The target was a ClbS/DfsB family four-helix bundle protein from Chloroflexota.

Target sequence: MTNVMTAQELLTLMAASRTRLLAAIDGLSPAEMVQPGVVDDRSVKDLLAHLAAWQSRLVRLLFQLSRDQKPSVDTRDADTINAEIYTQQKDRALDLVLADFHGVYQQVRLRVAALDDQTLRRRIGQTTLAALIRASTDEHDDEHAAQLMAWRQRAP

Starting minibinder sequence: MELKAEKILSKIVDEQLEKIKKEPEDGDDAVEFLKKIIKIYYRSGEITIADVLKVLFQINDLQNYIDANGSKYSLDSLADSLIGLIFGEDDD

Modelled complex:
């Protein structure tokens, strides 16, 4: 008997965390979404682009696994990767960032829904695929939802 | 919300992938055309990362079909081009 989470359990966690994240940004105007200072000098737009970029990396991993290719493993530290993502995304228009934020999440859901238990327990580096999915999706969404809620409580 | 450019590109992709499906060994022209048109749409802001990822998995489905039908034709160069476009390895 396996102890790994199923695809359906992962999808349930992802939906709940995404709902909390969307609630954290509900009612913000476009001007508020580009205002720096949510986390350090990052805006809401920057955080959403950051989430979409990491979830896009997850979709690439799932593509590679579907082709029996060796998964890409980025060995650089997270600060370096995050700085690269910021540089790539900071000048993209808000409406395009929002489209990716929603659209990449839907691609993640489609690809996670297709995974079986054997695949979910595969080792990817130092972790399982299931744990890596959570780190990129529900846990990551919740981390930024908490930051966004704290920021909104500071704002007048 | 569905972008008008995404609908246009989706139709082009479907048509070109169908050409490859029918005659994989003659697929190079369709492959090169898709590389160019997808790059143009993405760099102009007409389509999203999600739109490109969707095409990537359409390519995966077509490759599975090609493999199952005994052809050695590979769509790897197209898939690599799309991955490079999204993740910063484009070969303009």
């Amino acid at each position: 008997m396996t102890n790994v989470m199923t695809a359906q359990e992962l999808l349930t966690l992802m939906a709940a965390s995404r709902t909390r994240l969307l609630a954290a940004i509900d009612g913000l105007s476009p001007a508020e979404m580009v205002q720096p200072g949510v986390v350090d000098d990052r805006s809401v737009k920057d955080l959403l682009a950051h989430l979409a970029a990491w979830q896009s990396r997850l979709v690439r991993l799932l593509f590679q696994l579907s082709r029996d290719q060796k998964p890409s493993v980025d060995t650089r530290d997270a600060d370096t990767i995050n700085a690269e993502i910021y540089t790539q995304q900071k000048d993209r228009a808000l409406d395009l960032v929002l489209a990716d934020f929603h659209g990449v999440y839907q691609q993640v859901r489609l690809r996670v829904a297709a995974l079986d238990d054997q695949t979910l327990r595969r080792r990817i580096g130092q972790t399982t695929l299931a744990a890596l999915i959570r780190a990129s999706t529900d846990e990551h969404d919740d981390e930024h939802a908490a930051q966004l809620m704290a920021w909104r409580q500071r704002a007048p | 919300m569905e972008l008008k450019a995404e609908k246009i590109l989706s139709k082009i992709v479907d048509e070109q992938l169908e050409k490859i499906k029918k005659e994989p060994e003659d697929g190079d022209d369709a492959v090169e055309f898709l590389k160019k048109i997808i790059k143009i749409y993405y760099r102009s802001g007409e389509i999203t990362i999600a739109d490109v990822l969707k095409v990537l998995f359409q390519i995966n489905d077509l490759q599975n079909y090609i493999d199952a039908n005994g052809s050695k034709y590979s769509l790897d160069s197209l898939a690599d081009s799309l991955i490079g476009l999204i993740f910063g390895e484009d070969d303009d």

All structures and effects described here were computed predictions, not measurements, and real binding may differ.

## Mutant 1: position 83

Introduced into the starting binder, the first incumbent, p.Ile83Ala produced a large loss in predicted binding. In binder helix 4, Ile83 had rested against target Phe63, whereas alanine only grazed target Arg60. The shorter side chain probably left the aromatic ring with too little hydrophobic cover, and the mutation was discarded.

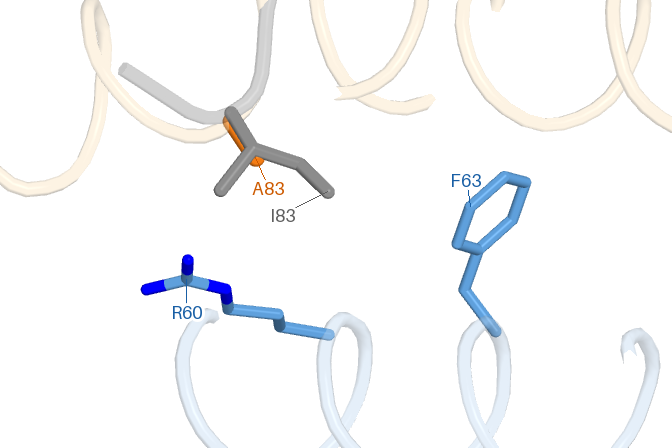
The p.Ile83Ala site, with the old side chain in gray, the new one in orange and target Arg60 and Phe63 in blue. Here and below, any dashes link polar atoms that lie close in one sampled model; the description keeps to bonds found in a majority of the models.

## Mutant 2: position 90

According to the prediction, the p.Asp90Glu mutant bound about as well as the incumbent. This binder loop position kept its charge and had no persistent target contact in either form. Aspartate was retained.

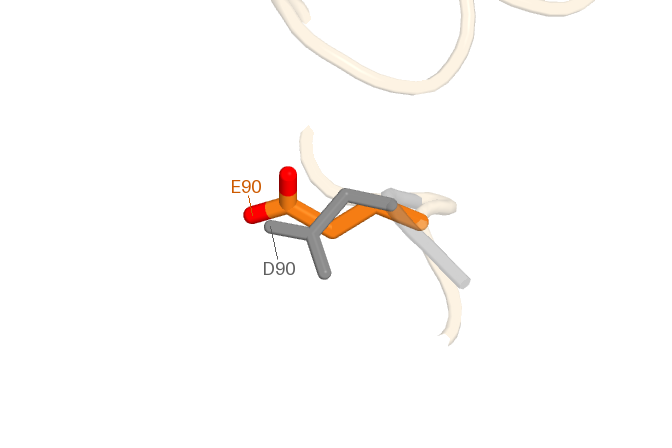
The p.Asp90Glu site, with no target residue close enough to draw.

## Mutant 3: positions 50, 53, 67 and 87

Combining p.Ala50Thr, p.Leu53Val, p.Asp67Tyr and p.Phe87Trp lowered predicted affinity sharply, and the set was rejected. In binder helix 3, Thr50 added hydrogen bonds, Val53 exchanged target Ser56 for Gln107, and Tyr67 gave up the salt bridge to target Arg67, which also lost binder Gln63 and Asn64. In helix 4, Trp87 hydrogen-bonded to target Ser56 but left Arg57. The new bonds apparently did not offset the disruption, although no single mutation could be blamed.

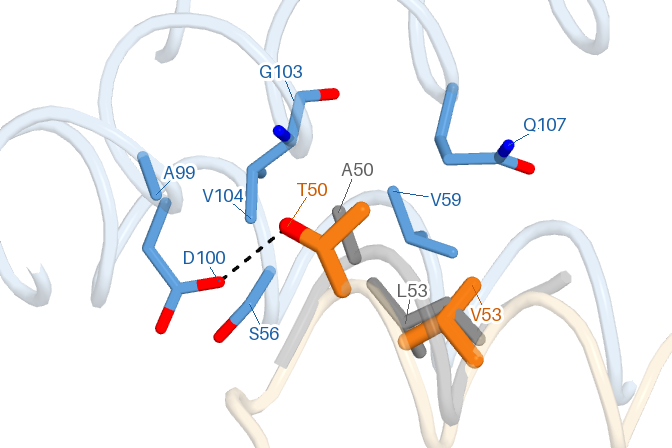
Mutations p.Ala50Thr and p.Leu53Val near target Ser56, Val59, Asp100, Val104 and Gln107.

## Mutant 4: position 48

The p.Thr48Tyr mutation greatly destabilized the modelled complex and was dropped. In the loop before binder helix 3, Thr48 had lain against target Asp100; tyrosine kept that contact and also reached target Leu96 and Ala99. The contacts did not explain the loss.

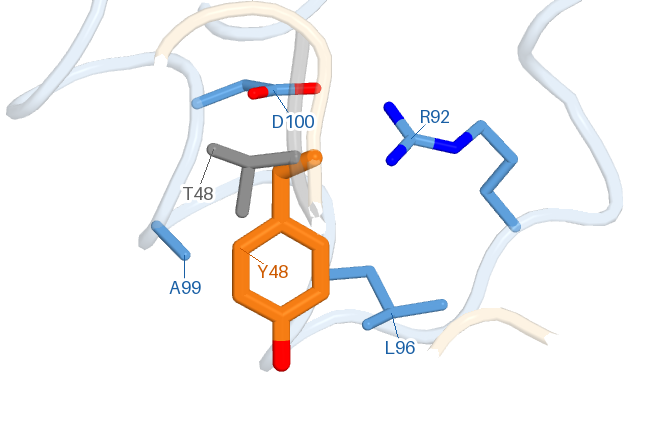
Mutation p.Thr48Tyr beside target Arg92, Leu96, Ala99 and Asp100.

## Mutant 5: position 49

Relative to the incumbent, p.Ile49Arg gave a roughly equivalent predicted binder and was not adopted. At the start of binder helix 3, arginine preserved the backbone hydrogen bond to target Asp100, added a salt bridge to it, and traded target Val104 for Ala53 and Ser56. Meanwhile, binder Asp67 lost its salt bridge to target Arg67, so gains and losses may have cancelled.

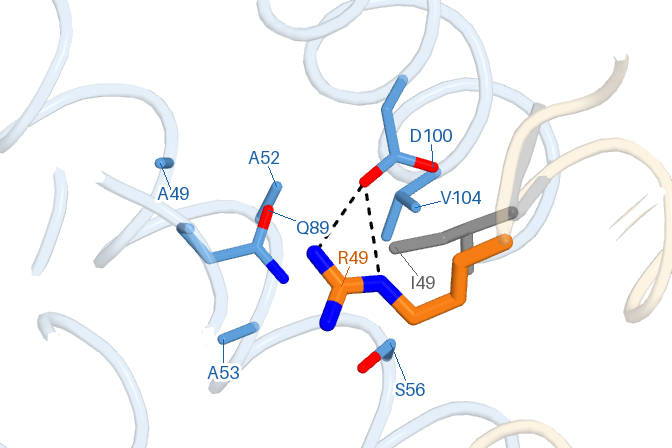
Mutation p.Ile49Arg among target Ala53, Ser56, Asp100 and Val104.

## Mutant 6: position 56

Placed in the incumbent, p.Leu56Met produced a loss in predicted binding, so leucine stayed. Both side chains met target Phe63 from binder helix 3. However, target Arg67 lost its interactions with binder Asn60, Gln63 and Asn64 and paired with binder Asp76. The longer, more flexible methionine may have unsettled this nearby polar network.

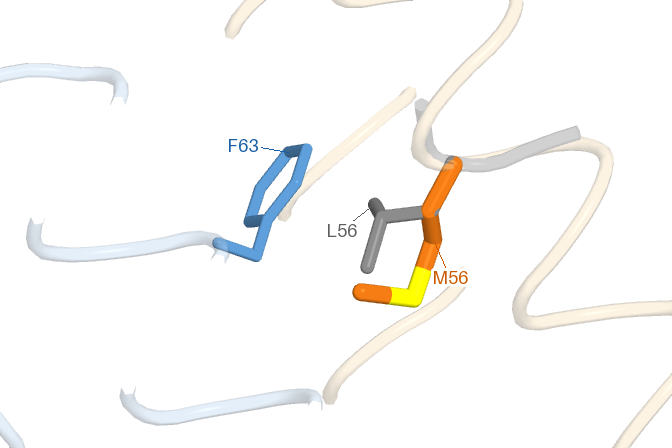
Mutation p.Leu56Met beside target Phe63.

## Mutant 7: positions 4, 18, 49 and 66

The mutant carrying p.Lys4Glu, p.Glu18Asp, p.Ile49Thr and p.Ile66Leu was predicted to bind better than the incumbent, and replaced it. Binder Thr49 gave up isoleucine's nonpolar contacts with target Asp100 and Val104, but supplemented the backbone hydrogen bond to Asp100 with one from its side chain. A hydroxyl suits a carboxylate, making this a plausible source of the gain. Binder positions 4 and 18 in helix 1 and 66 in helix 3 had no lasting target contact, but their contribution could not be excluded.

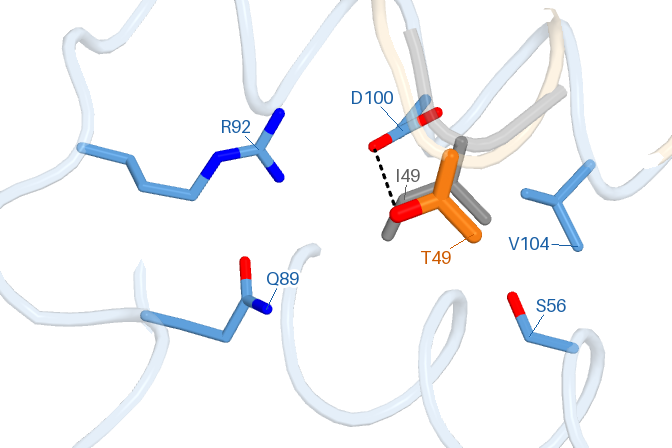
Mutation p.Ile49Thr near target Ser56, Arg92, Asp100 and Val104.

## Mutant 8: positions 50, 56, 57 and 63

Together, p.Ala50Val, p.Leu56Glu, p.Phe57Glu and p.Gln63Ala reduced predicted affinity and were discarded. All lay in binder helix 3, and the pose shifted. Binder Glu56 left target Phe63 for a salt bridge with Arg60, while binder Glu57 paired with target Arg111 but lost Val59. Binder Val50 lacked the backbone bond to target Asp100, and binder Ala63 no longer reached target Arg67. Charge pairing seemed a poor replacement for the original hydrophobic contacts and hydrogen bonds.

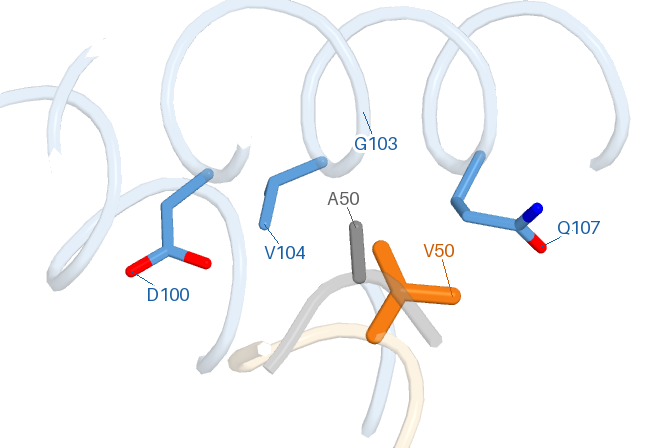
Mutation p.Ala50Val beside target Asp100, Gly103, Val104 and Gln107.

## Mutant 9: position 89

The p.Glu89Ala mutation left the predicted stability of the complex essentially unchanged and was not kept. Neither residue engaged the target steadily from this binder loop, suggesting that the charge there was dispensable.

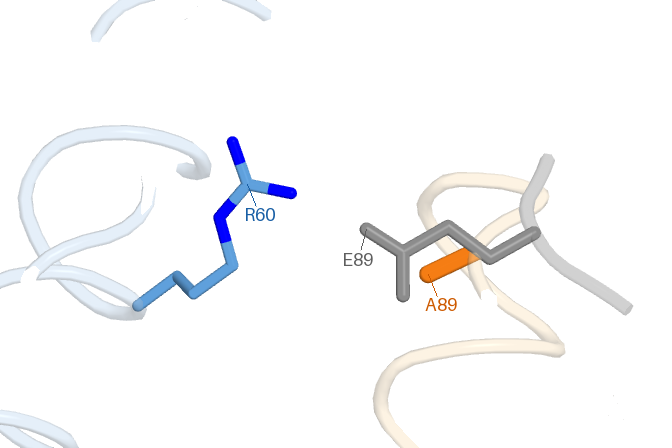
Mutation p.Glu89Ala with target Arg60.

## Mutant 10: positions 3, 50, 53 and 63

Compared with the incumbent, p.Leu3Phe, p.Ala50Val, p.Leu53Ile and p.Gln63Ala made a poorer predicted binder, which was set aside. Binder loop position 3 stayed off the interface, Val50 kept its backbone bond to target Asp100, and binder Ile53 exchanged target Val104 for Gln107. Binder Ala63 only brushed target Arg67, which also lost its bonds to binder Asn64 and Asp67. Either this erosion or the β-branched residues, which favor helices less, could have contributed.

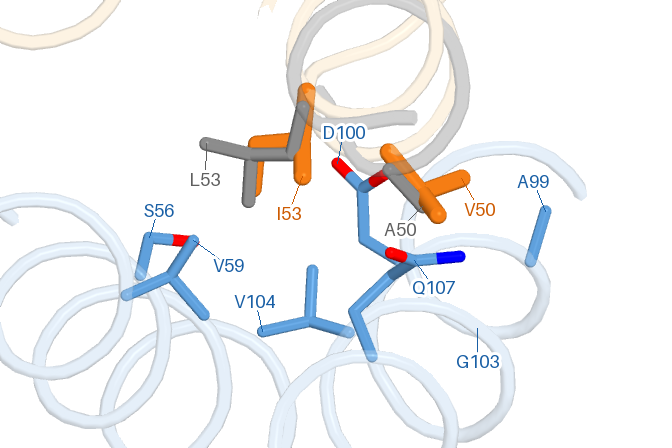
Mutations p.Ala50Val and p.Leu53Ile near target Ser56, Val59, Asp100, Val104 and Gln107.

## Mutant 11: positions 45, 48, 49 and 53

Introduced into the incumbent, p.Gly45Trp, p.Thr48Asn, p.Thr49Arg and p.Leu53Ile caused a large loss in predicted binding and were rejected. From the binder loop, Trp45 lay against target Arg92 and Leu96, and binder Asn48 hydrogen-bonded to that arginine. Binder Arg49 formed a salt bridge with target Asp100 but approached the like charge of target Arg92, while binder Ile53 left target Ser56 and Val104. Binder positions 49 and 50 both lost their backbone bonds to Asp100. Since arginine alone had been tolerated at 49, the other mutations or their combination probably dislodged the helix end.

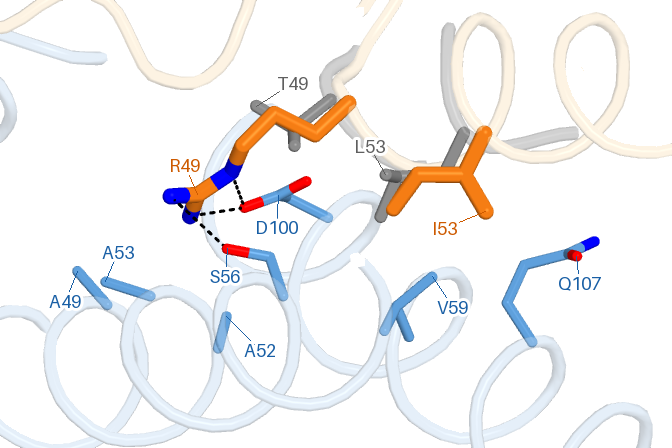
Mutations p.Thr49Arg and p.Leu53Ile near target Ala53, Ser56, Val59, Asp100 and Gln107.

## Mutant 12: positions 3, 50, 56 and 63

The combination of p.Leu3Ile, p.Ala50Asp, p.Leu56Pro and p.Gln63Asn strongly destabilized the modelled complex and was dropped. Binder Asp50 hydrogen-bonded to target Gln107 but lost the backbone bond to target Asp100, perhaps through charge repulsion. Binder Pro56 still touched target Phe63, although proline lacks an amide hydrogen and probably strained helix 3. Binder Asn63 fell short of target Arg67, and position 3 remained out of contact.

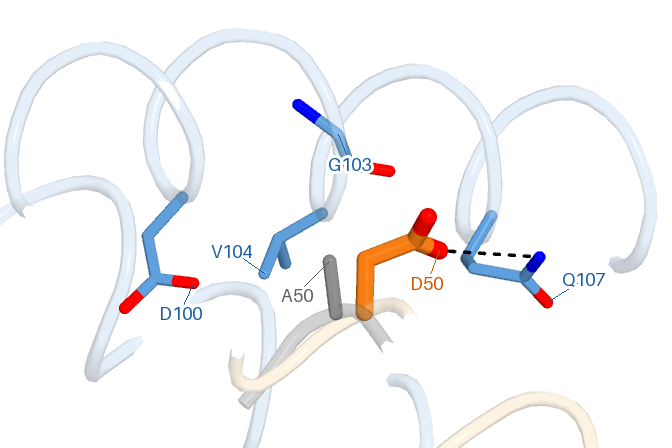
Mutation p.Ala50Asp beside target Asp100, Gly103, Val104 and Gln107.

## Mutant 13: position 51

According to the prediction, the p.Asp51Phe mutant bound better than the incumbent, and it was carried forward. Neither residue at this helix 3 position contacted the target steadily. Nearby, binder Thr48 gained contact with target Ala99 and lost a hydrogen bond to target Asp100. The contacts offered no clear explanation, though removing a negative charge from the segment that docked on Asp100 may have helped.

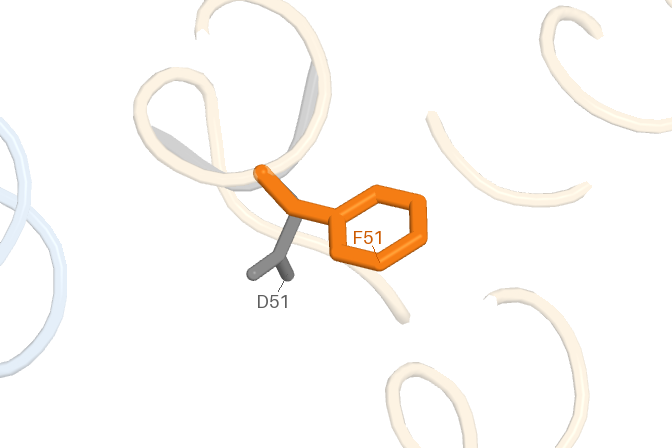
The p.Asp51Phe site, with no target residue close enough to draw.

## Mutant 14: positions 48, 54, 57 and 83

With p.Thr48Glu, p.Lys54Glu, p.Phe57Lys and p.Ile83Val, predicted affinity fell steeply, and the incumbent stood. In a shifted pose, binder Glu48 left target Ala99 and Asp100, and binder Glu54 left target Gln107. Binder Lys57 met target Leu110 in place of Val59, Phe63 and Arg111, whereas binder Val83 still reached Phe63. Hydrogen bonding from binder Thr49 and Ala50 to target Asp100 also diminished. An acid introduced near Asp100 and the missing aromatic ring were both plausible causes.

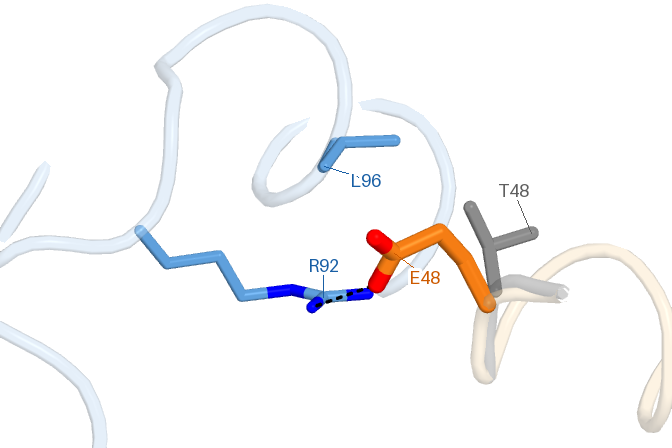
Mutation p.Thr48Glu near target Arg92 and Leu96, with the old binder laid onto the new pose.

## Mutant 15: position 67

Relative to the incumbent, p.Asp67Glu yielded a comparable predicted binder and was not adopted. Either acid formed a salt bridge from binder helix 3 to target Arg67, whose flexible side chain presumably accommodated the extra methylene.

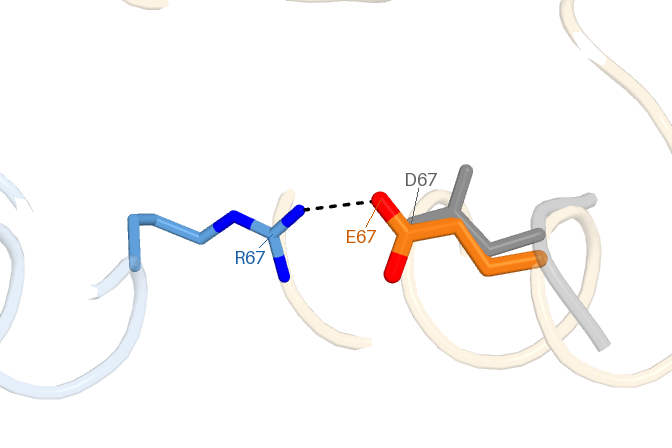
Mutation p.Asp67Glu beside target Arg67.

## Mutant 16: positions 48, 57, 79 and 87

Added to the incumbent, p.Thr48Val, p.Phe57Tyr, p.Ala79Tyr and p.Phe87Ser produced a large loss in computed binding and were discarded. Binder Val48 added contact with target Leu96, while binder Tyr57 hydrogen-bonded to the backbone of target Phe63 but left Val59. In helix 4, Tyr79 reached target Arg67, and binder Asn60 lost its bonds to target Ser66 and Arg67. Binder Ser87 merely skimmed target Arg60, where phenylalanine had covered Ser56, Arg57 and Arg60. Crowding at position 79 and lost cover at 87 may both have mattered.

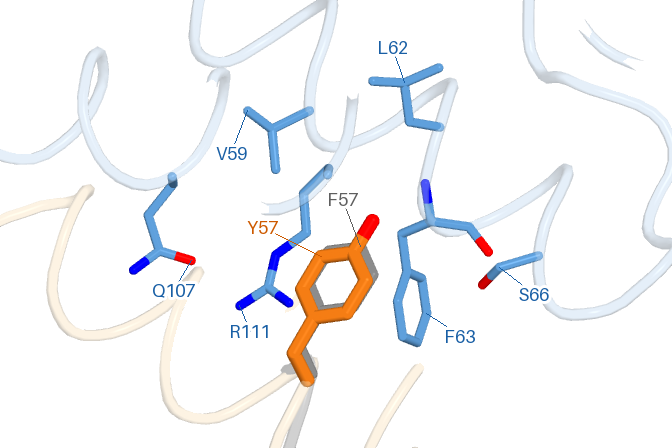
Mutation p.Phe57Tyr among target Val59, Leu62, Phe63, Ser66 and Arg111.

## Mutant 17: positions 57, 79, 83 and 87

The mutant bearing p.Phe57Val, p.Ala79Met, p.Ile83Leu and p.Phe87Gln was predicted to bind far worse than the incumbent and was rejected. Binder Val57 no longer reached target Val59 or Phe63, and binder Gln87 held only target Arg60. Binder Met79 and Leu83 maintained contact with Phe63, but target Arg67 lost binder Gln63 and Asn64. Removing both broad aromatic rings was a likely, though not isolated, cause.

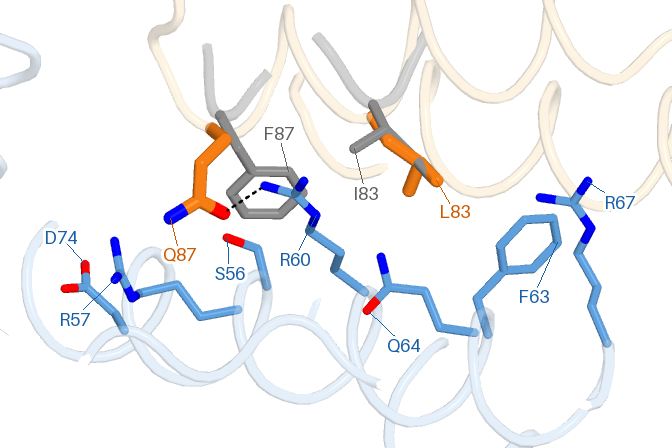
Mutations p.Phe87Gln and p.Ile83Leu near target Ser56, Arg57, Arg60 and Phe63.

## Mutant 18: position 54

On its own, p.Lys54Glu left the modelled complex about as stable as before and was not kept. Lysine in binder helix 3 had leaned on target Gln107, whereas glutamate made only glancing contact with target Gln107 and Arg111. This tolerance of charge reversal suggested that the loss in mutant 14 depended on its other mutations.

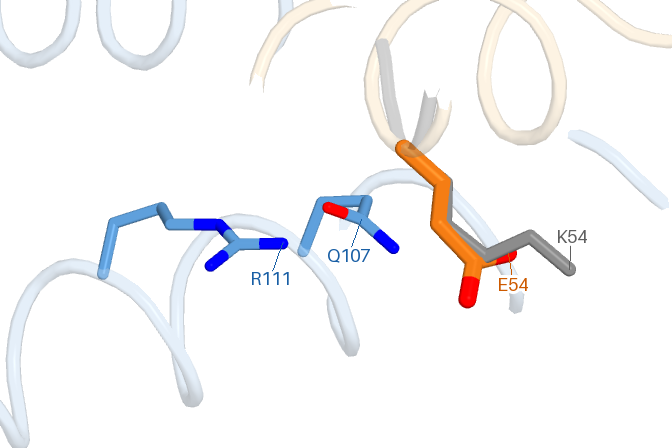
Mutation p.Lys54Glu near target Gln107 and Arg111.

## The final design and the target's preferences

The best predicted binder was mutant 13, which carried p.Lys4Glu, p.Glu18Asp, p.Ile49Thr, p.Asp51Phe and p.Ile66Leu. It was expected to bind better than the starting design, and its interface was modelled with confidence.

Final sequence: MELEAEKILSKIVDEQLDKIKKEPEDGDDAVEFLKKIIKIYYRSGEITTAFVLKVLFQINDLQNYLDANGSKYSLDSLADSLIGLIFGEDDD

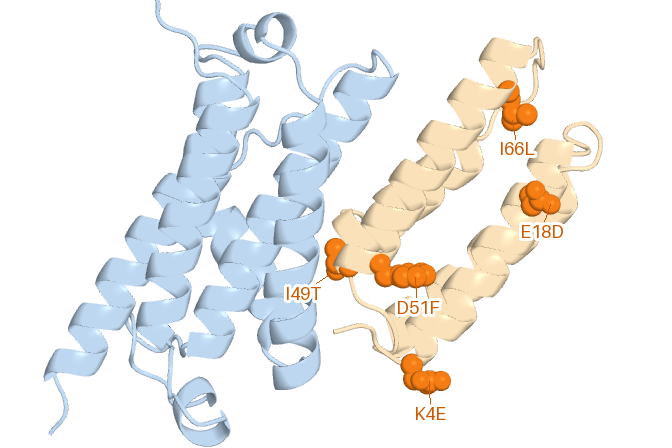
The final complex, with the target in pale blue, the binder in pale orange and side chains that differ from the start as orange spheres.

The predictions favored a hydrophobic surround for target Phe63, built from binder Leu56, Phe57, Ala79 and Ile83 and flanked by Leu53 and Phe87. Single mutations supported leucine over methionine at 56 and isoleucine over alanine at 83; evidence for the others came only from combinations.

Polar contacts held both ends of this patch. Target Asp100 accepted hydrogen bonds from the start of binder helix 3, where the favored design had Thr48, Thr49 and a small Ala50, followed by phenylalanine rather than aspartate at 51. Target Arg67 was met by binder Asn60, Gln63, Asn64 and either acid at 67. A salt bridge between that arginine and binder Asp76 appeared only in mutants with poorer predicted binding.

Binder positions 54, 89 and 90 tolerated the changes tried. The predictions disfavored tyrosine at 48, along with combinations that replaced Phe57 or Phe87, put proline in helix 3, or loosened the hydrogen bonds to target Asp100 and Arg67, even when new contacts formed elsewhere.